# Substitutions in a minibinder against a Pseudomonas regulatory protein

The target was a regulatory protein from Pseudomonas, possibly a single domain of it: MAHPPAPTLPNFASPFDSTSAVPGLAAPFDPATTLIRMPRLEIVTGFKRSTIYKLMQCPDSGFPQPVKLSNSTARGAPVAWVLSEVQSWVKSRIEARDRVAA

The starting minibinder was: QKSRKEAFREFIEDVKAVMALGGNPIILKYALDNFLAENGPEFDFKEDPSEDDIKLFRKVFDIAKALQ

Computed backbone of the complex, before any changes:
Amino acid sequence: MAHPPAPTLPNFASPFDSTSAVPGLAAPFDPATTLIRMPRLEIVTGFKRSTIYKLMQCPDSGFPQPVKLSNSTARGAPVAWVLSEVQSWVKSRIEARDRVAA
Amino acid sequence: QKSRKEAFREFIEDVKAVMALGGNPIILKYALDNFLAENGPEFDFKEDPSEDDIKLFRKVFDIAKALQ
Repeated sequence: MAHPPAPTLPNFASPFDSTSAVPGLAAPFDPATTLIRMPRLEIVTGFKRSTIYKLMQCPDSGFPQPVKLSNSTARGAPVAWVLSEVQSWVKSRIEARDRVAA
Repeated sequence: QKSRKEAFREFIEDVKAVMALGGNPIILKYALDNFLAENGPEFDFKEDPSEDDIKLFRKVFDIAKALQ
């Protein structure tokens, strides 16, 4: 009785984490610790930068606030967003629209 | 790769959008910081901006400086 082949998909995943479904891809980025800057944010959301700034000013939008990349308050200090927060916000907008359409 | 002229035009558009909603100075500073981080601290206005756009840039720059 042959054991099932154990290709690159064994059940070894350390503590059942979902780091990767394929062992050969064992080092994917983690959206919860991935920071994106404005150009990528526009791509991920599909919004223009002006719309993103308007969302940041609207407290009812729930749009995620950026994180500082340094302790400096000087002009030109880098600004970034946590990817998983942006993704969660997008999902909540899709779900809200689908619920209204029902 | 965006030209500096296009980048400045987009920055002015961003500022106008923020100002239309009350001009939150923290958000204006984020817009300025993002613009300067992408285009460098030196910016040449020689060929592009209207006098009104230059005034708006200076206003945002002064607001951001006051928050330091």

All structures and changes in binding described here were predicted by computation, and none was checked by experiment.

1. We begin with D14S, in the binder's first helix, where Asp14 lay against the target's Arg49 and Tyr53 and formed a salt bridge with that arginine. Predicted affinity rose sharply, and this variant became the incumbent. Ser14 nestled against target Ser50 and Tyr53, while binder Glu13 reached Ser50 and binder Gly23 gained a backbone hydrogen bond to target Gln57. A small, neutral residue probably let the helix settle better, which outweighed the lost salt bridge.

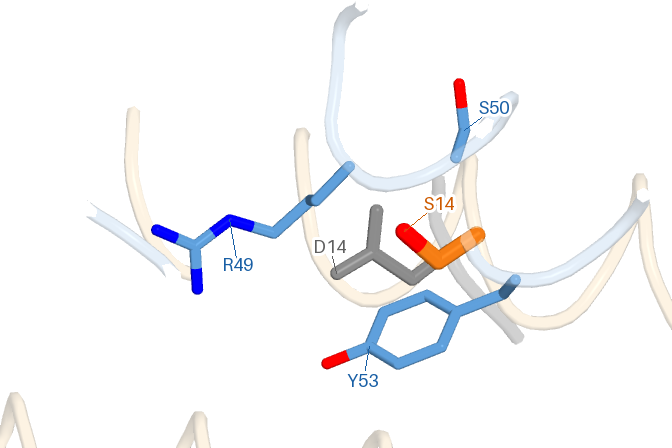
D14S with target Arg49, Ser50 and Tyr53, showing the old side chain in gray, the new one in orange and the target's residues in blue. These views use one predicted model apiece and draw its polar contacts as dashes; some don't hold up in repeat predictions, and the text doesn't count them.

2. Next came K2L and A31V. Binder Lys2, near the N-terminus, sat close to the like-charged target Arg49, and Ala31, in the second helix, rested on target Tyr53. Predicted affinity was lower, so the incumbent stayed. Leu2 made no lasting contact, and Val31 still touched Tyr53. A branched side chain may have crowded the ring, though either substitution could have been responsible.

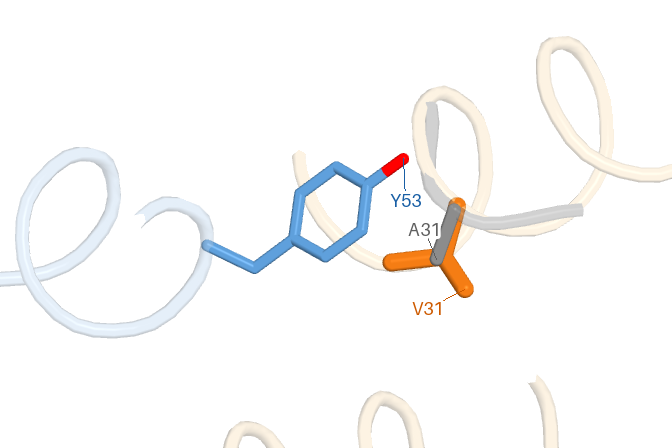
A31V beside target Tyr53.

3. I27L and E38D both altered the second helix. Binder Ile27 fitted against target Tyr53, Met56 and Gln57, while Glu38 touched target Pro39 and paired with Arg49. The variant was expected to be a much weaker binder and was dropped. It could not be placed reliably on the target. Both substitutions kept the chemistry but changed the geometry, so shape or reach probably mattered at one site or both.

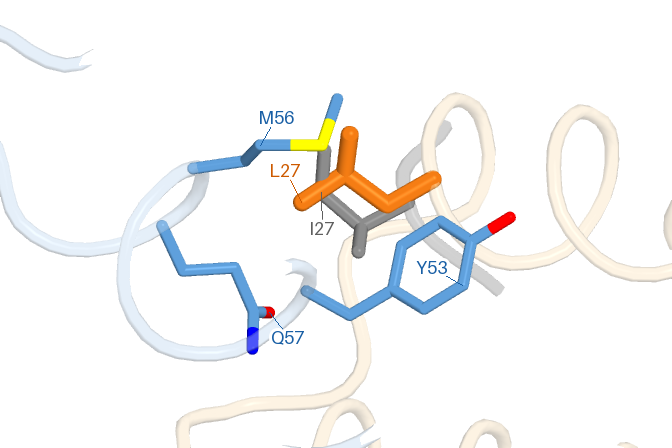
I27L with target Tyr53, Met56 and Gln57.

4. N34D was paired with K65E. Binder Asn34, in the second helix, hydrogen-bonded to target Tyr53, and Lys65, in the third, grazed target Arg75. Predicted affinity was essentially unchanged, and the incumbent stood. Asp34 kept the hydrogen bond and Glu65 formed a salt bridge with Arg75, while binder Leu32 lost touch with that arginine. An exposed ion pair may gain little over the same charges in water.

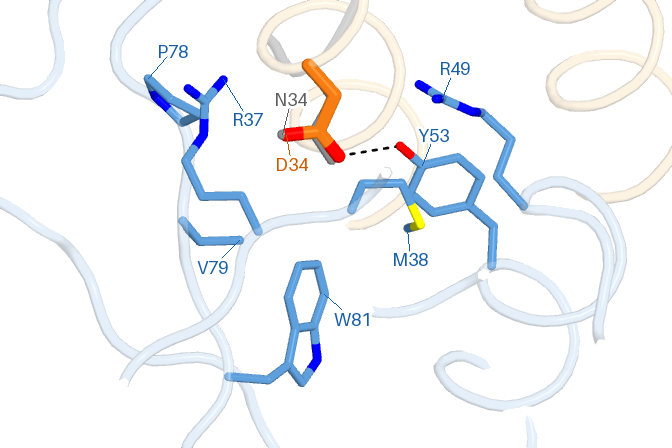
N34D with nearby target residues, including Arg49, Tyr53, Val79 and Trp81.

5. S14E changed the binder serine that lay against target Ser50 and Tyr53. Predicted affinity fell steeply, no dependable pose emerged, and serine was kept. Glutamate restored the negative charge of the original aspartate on a longer side chain. The likely reading was that this spot had little room for a carboxylate, even with target Arg49 nearby.

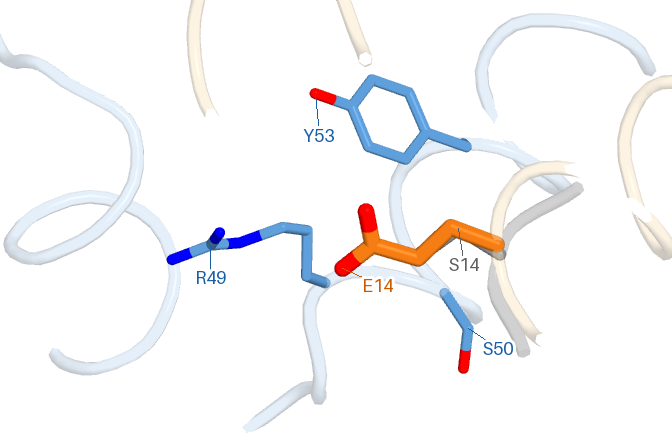
S14E with target Arg49, Ser50 and Tyr53.

6. With Y30M we turn to the second helix, where binder Tyr30 covered the target's Met56, Pro66 and Val79. Predicted affinity held about level, leaving the incumbent in place. Met30 touched the same residues and also reached target Tyr53 and Trp81, although the binder's Gly23 hydrogen bond and Leu32 contact disappeared. This greasy patch apparently accepted a flexible nonpolar chain as readily as an aromatic ring.

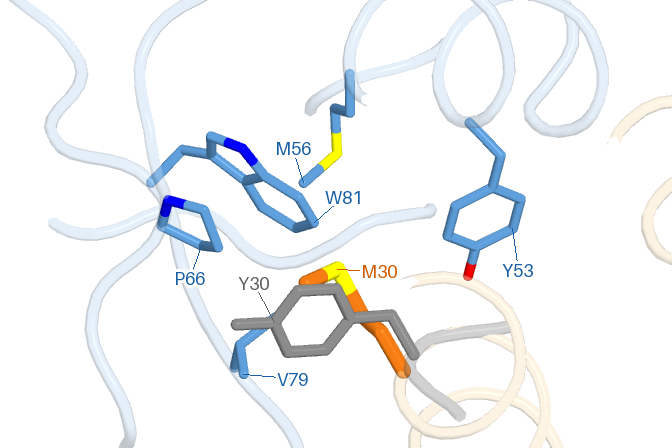
Y30M with target Tyr53, Met56, Pro66, Val79 and Trp81.

7. S14A removed the hydroxyl from the binder residue facing target Ser50 and Tyr53. The variant was expected to bind about as well as the incumbent, which was retained. Ala14 kept both contacts, and binder Gln68 gained a hydrogen bond to the backbone of target Thr73. Serine's advantage over the acidic residues therefore seemed to lie in being small and uncharged, with the hydroxyl dispensable.

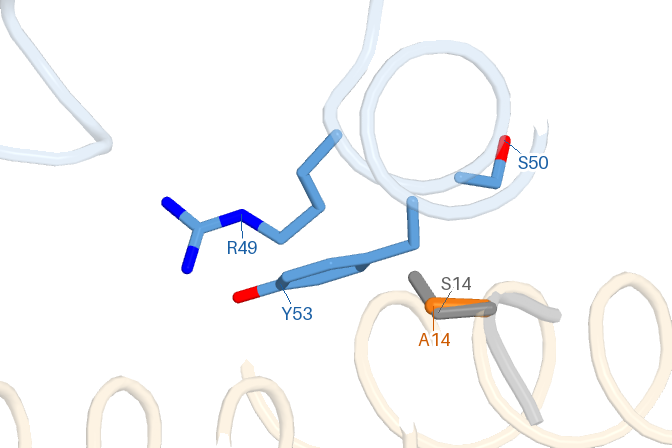
S14A with target Arg49, Ser50 and Tyr53.

8. A17W and I27W introduced tryptophans. Binder Ala17, in the first helix, touched target Lys54, and Ile27 lay against target Tyr53, Met56 and Gln57. Predicted affinity was far lower, and the variant, which had no trustworthy pose, was set aside. Both positions faced the same target helix at close range, so either bulky ring could have held the surfaces apart.

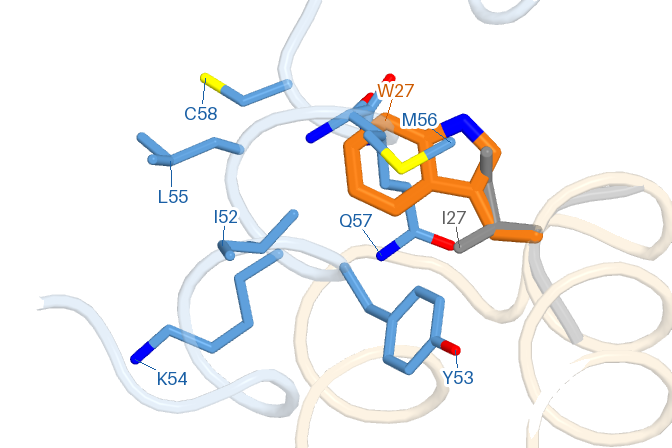
I27W, laid onto the earlier design's pose, with target residues including Tyr53, Lys54, Met56 and Gln57.

9. The next variant combined K2W, at the binder lysine near target Arg49, with Y30F, at the tyrosine on target Met56, Pro66 and Val79. It was expected to be a far weaker binder and was discarded, its position on the target uncertain. The contacts did not explain this. Methionine had shown that position 30 could do without a hydroxyl, and the effect of Trp2 was never isolated.

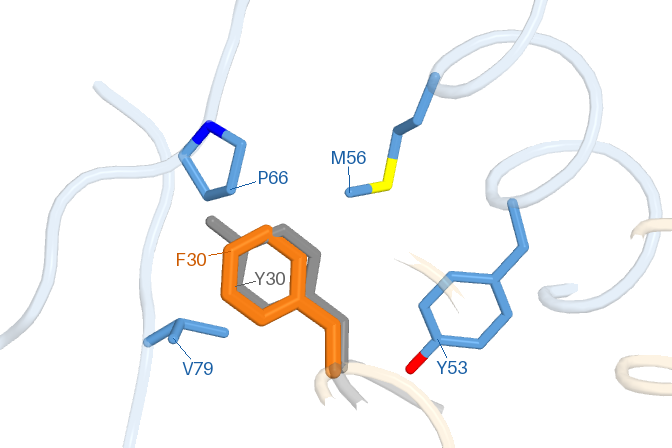
Y30F with target Tyr53, Met56, Pro66 and Val79.

10. A64F and K65R changed neighbours in the third helix, where binder Ala64 rested on target Arg75 and Lys65 only brushed it. Predicted affinity fell, so neither was adopted. Phe64 still lay against Arg75, Arg65 found no steady partner, and binder Leu32 lost its contact with Arg75. The larger ring may have disturbed the fit around the target arginine, although the two effects could not be separated.

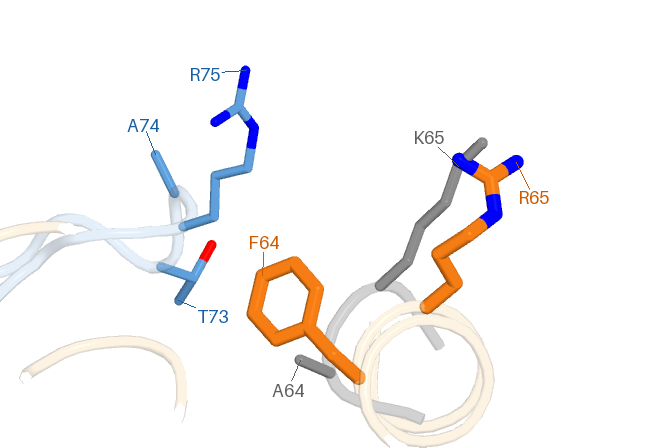
A64F and K65R with target Thr73, Ala74 and Arg75.

11. G23S came together with K65D. Binder Gly23, in the loop after the first helix, made a backbone hydrogen bond to target Gln57, and Lys65 skimmed target Arg75. Predicted affinity hardly moved, and the incumbent remained. Ser23 kept only a glancing contact with Gln57, while Asp65 formed a salt bridge with Arg75. Gain and loss may have cancelled, or both may have been small.

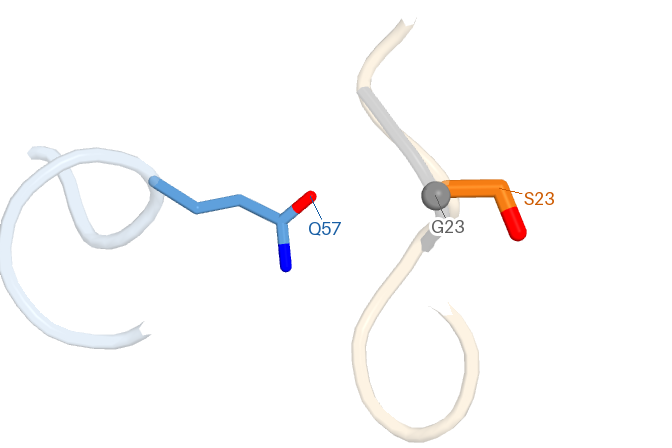
G23S beside target Gln57.

12. E38N stood alone, replacing the binder glutamate that touched target Pro39 and formed a salt bridge with Arg49. Predicted affinity dropped a long way, no reliable complex was obtained, and Glu38 stayed. Asparagine is both shorter and neutral, so the result suggested that the binder depended on this side chain's charge, its reach, or both.

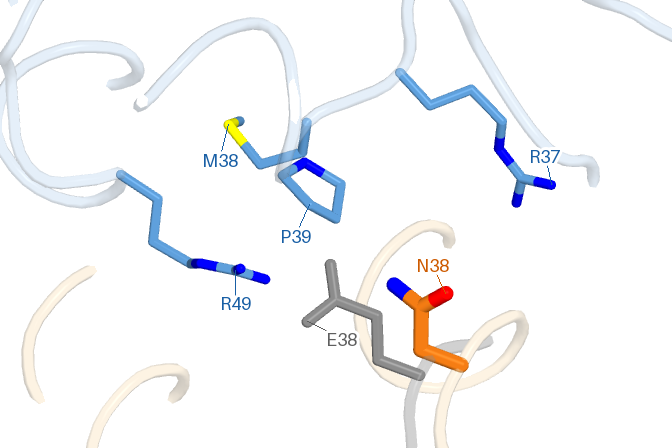
E38N with target Arg37, Met38, Pro39 and Arg49.

13. L36I altered a binder leucine in the second helix that made only slight contact with target Arg75. Predicted affinity was about the same, and the substitution was not carried forward. Ile36 lay against target Arg75 and Gly76, while binder Leu32 came away from Arg75. The target loop seemed to accept either shape, perhaps trading one contact for another.

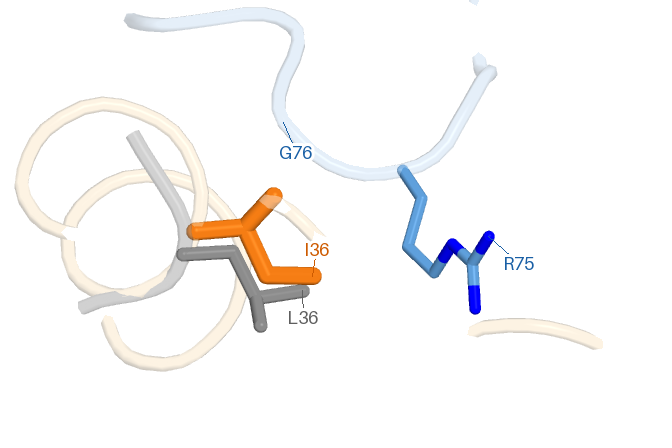
L36I with target Arg75 and Gly76.

14. V18H took us to the first helix, where binder Val18 leaned on target Tyr53 and made a backbone hydrogen bond to Gln57. The variant was expected to be a much weaker binder, and valine was kept. No convincing pose was found. A larger, more polar ring probably could not fit where the compact valine met the tyrosine.

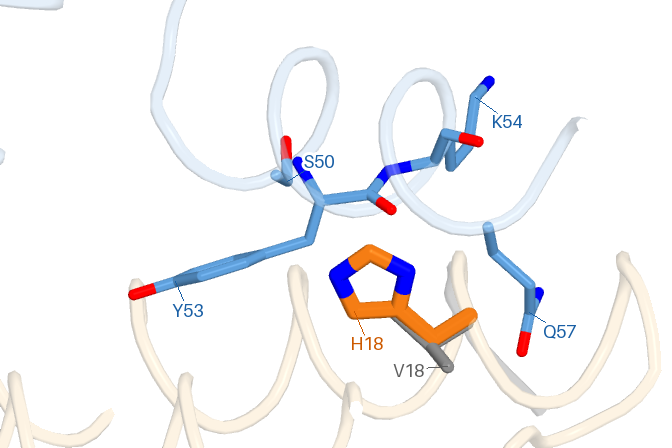
V18H, laid onto the earlier design's pose, with target Ser50, Tyr53, Lys54 and Gln57.

15. A17I was combined with E38D. Binder Ala17 touched target Lys54, and Glu38 met target Pro39 and Arg49. Predicted affinity was much lower, with no settled pose, and the incumbent held. Every variant that shortened Glu38 had now fared badly, suggesting that charge without reach was insufficient. Aspartate was never tested alone, however, and the bulkier Ile17 could also have been responsible.

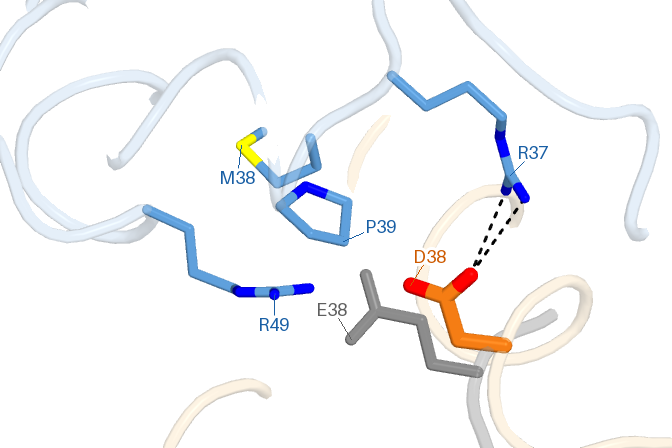
E38D with target Arg37, Met38, Pro39 and Arg49.

16. K29I and F61E involved the target's loop. Binder Lys29, in the second helix, hydrogen-bonded to the backbone of target Thr73, and Phe61, in the third, lay on Arg75. Predicted affinity rose, making this the new incumbent. Ile29 merely grazed Arg75, and Glu61 had no steady contact. Elsewhere, binder Asp33 gained a salt bridge with Arg75, Asn34 a hydrogen bond to the backbone of target Val79, and Ala37 a contact with target Pro78. The benefit was probably indirect, through a better seating of the loop, and could not be assigned to either substitution.

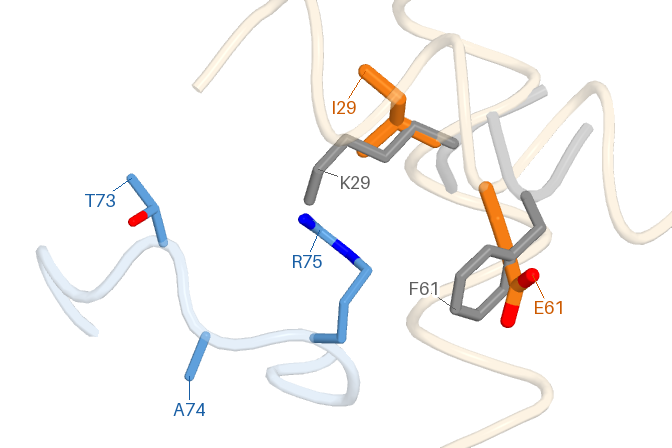
K29I and F61E with target Thr73, Ala74 and Arg75.

17. Y30I and A31R changed adjacent binder residues, Tyr30 on target Met56, Pro66 and Val79, and Ala31 on target Tyr53. Predicted affinity fell heavily, and the variant was dropped without a credible pose. Isoleucine may have lacked the reach of tyrosine or methionine. Arginine may also have been too large beside Tyr53, in keeping with the decline seen in the variant containing Val31.

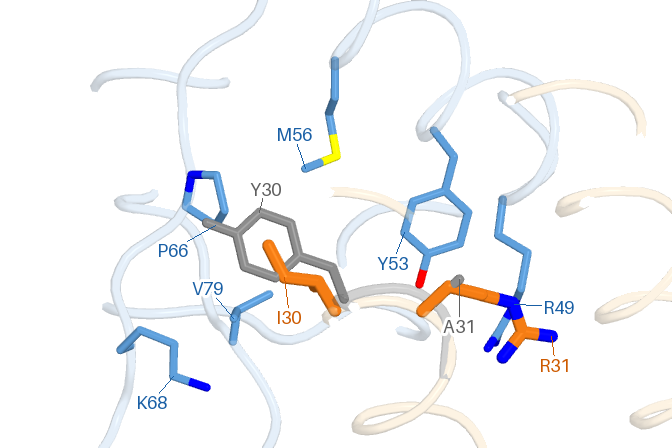
Y30I and A31R, laid onto the earlier design's pose, with target residues including Tyr53, Met56, Pro66 and Val79.

18. N24K was paired with I29K, which restored the original lysine. Binder Asn24, in the loop after the first helix, touched target Gln57 and made a backbone hydrogen bond to it, while Ile29 grazed target Arg75. This variant was expected to be a stronger binder and became the incumbent. Lys24 preserved the Gln57 contacts, and Lys29 lightly touched target Ser72, Thr73 and Ala74. Target Arg75 left binder Leu32 and Asp33, gaining a salt bridge with Glu61 and a hydrogen bond to the backbone of Pro41. That rearrangement may explain the gain, though neither substitution was isolated.

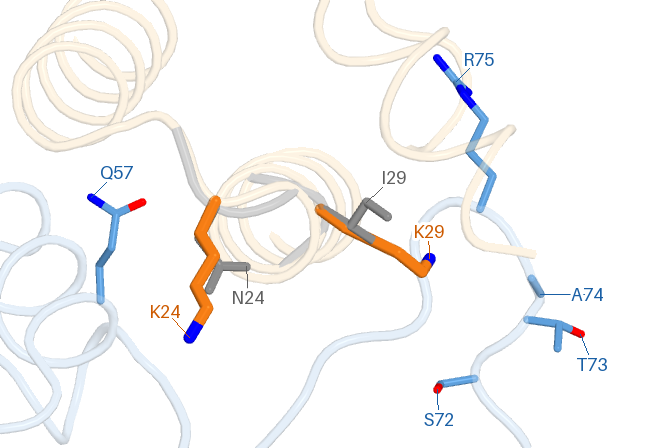
N24K and I29K with target Gln57, Ser72, Thr73, Ala74 and Arg75.

19. D33E came with Q68D. Binder Asp33, in the second helix, touched target Gly76 and hydrogen-bonded to its backbone, and the binder's terminal Gln68 rested on target Thr73. Predicted affinity was lower, so the incumbent was kept. Glu33 left Gly76 for a contact with target Ala77 and a salt bridge with target Lys68, a residue that binder Lys29 now also approached. Asp68 only brushed Thr73. The new ion pair apparently failed to repay the lost contacts and the added repulsion.

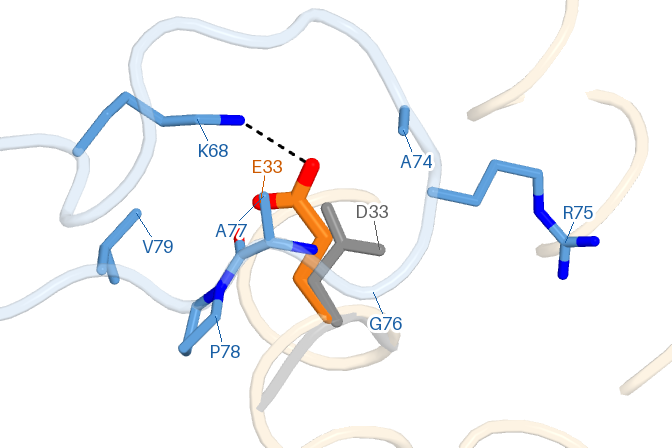
D33E with target residues including Lys68, Arg75, Gly76 and Ala77.

The best design overall was variant 18, which carried D14S, N24K and F61E. It had a confidently modelled interface and a far higher predicted affinity than the starting design.

Its sequence was: QKSRKEAFREFIESVKAVMALGGKPIILKYALDNFLAENGPEFDFKEDPSEDDIKLFRKVEDIAKALQ

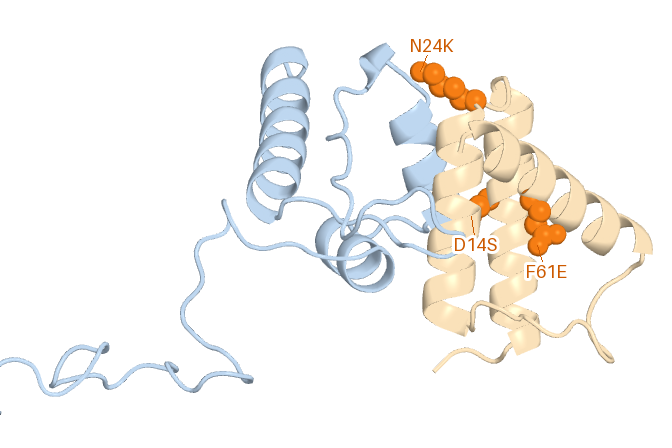
The final complex, with the target in pale blue, the binder in pale orange and the side chains that differ from the start as orange spheres.

So what did this target want? The predictions favored a close, compact fit against the target helix bearing Tyr53. That meant a small, uncharged serine or alanine at binder position 14, valine at 18, and retaining Ala17, Ile27 and Ala31, although those last three were only changed in pairs. Position 30 suited a long, largely nonpolar side chain, tyrosine or methionine, over target Met56, Pro66 and Val79.

Around that core, the predictions favored glutamate at binder position 38 to reach target Arg49. They also favored, on less direct evidence, hydrogen bonds from binder Asp33 and Asn34 to the target loop's backbone, and Glu61 within reach of target Arg75. The things to avoid were acids at position 14, bulky residues facing the target helix, and a shortened Glu38. Salt bridges alone were a poor guide, since adding them at position 65 brought no net predicted gain, while the largest predicted gain came from a substitution that removed one.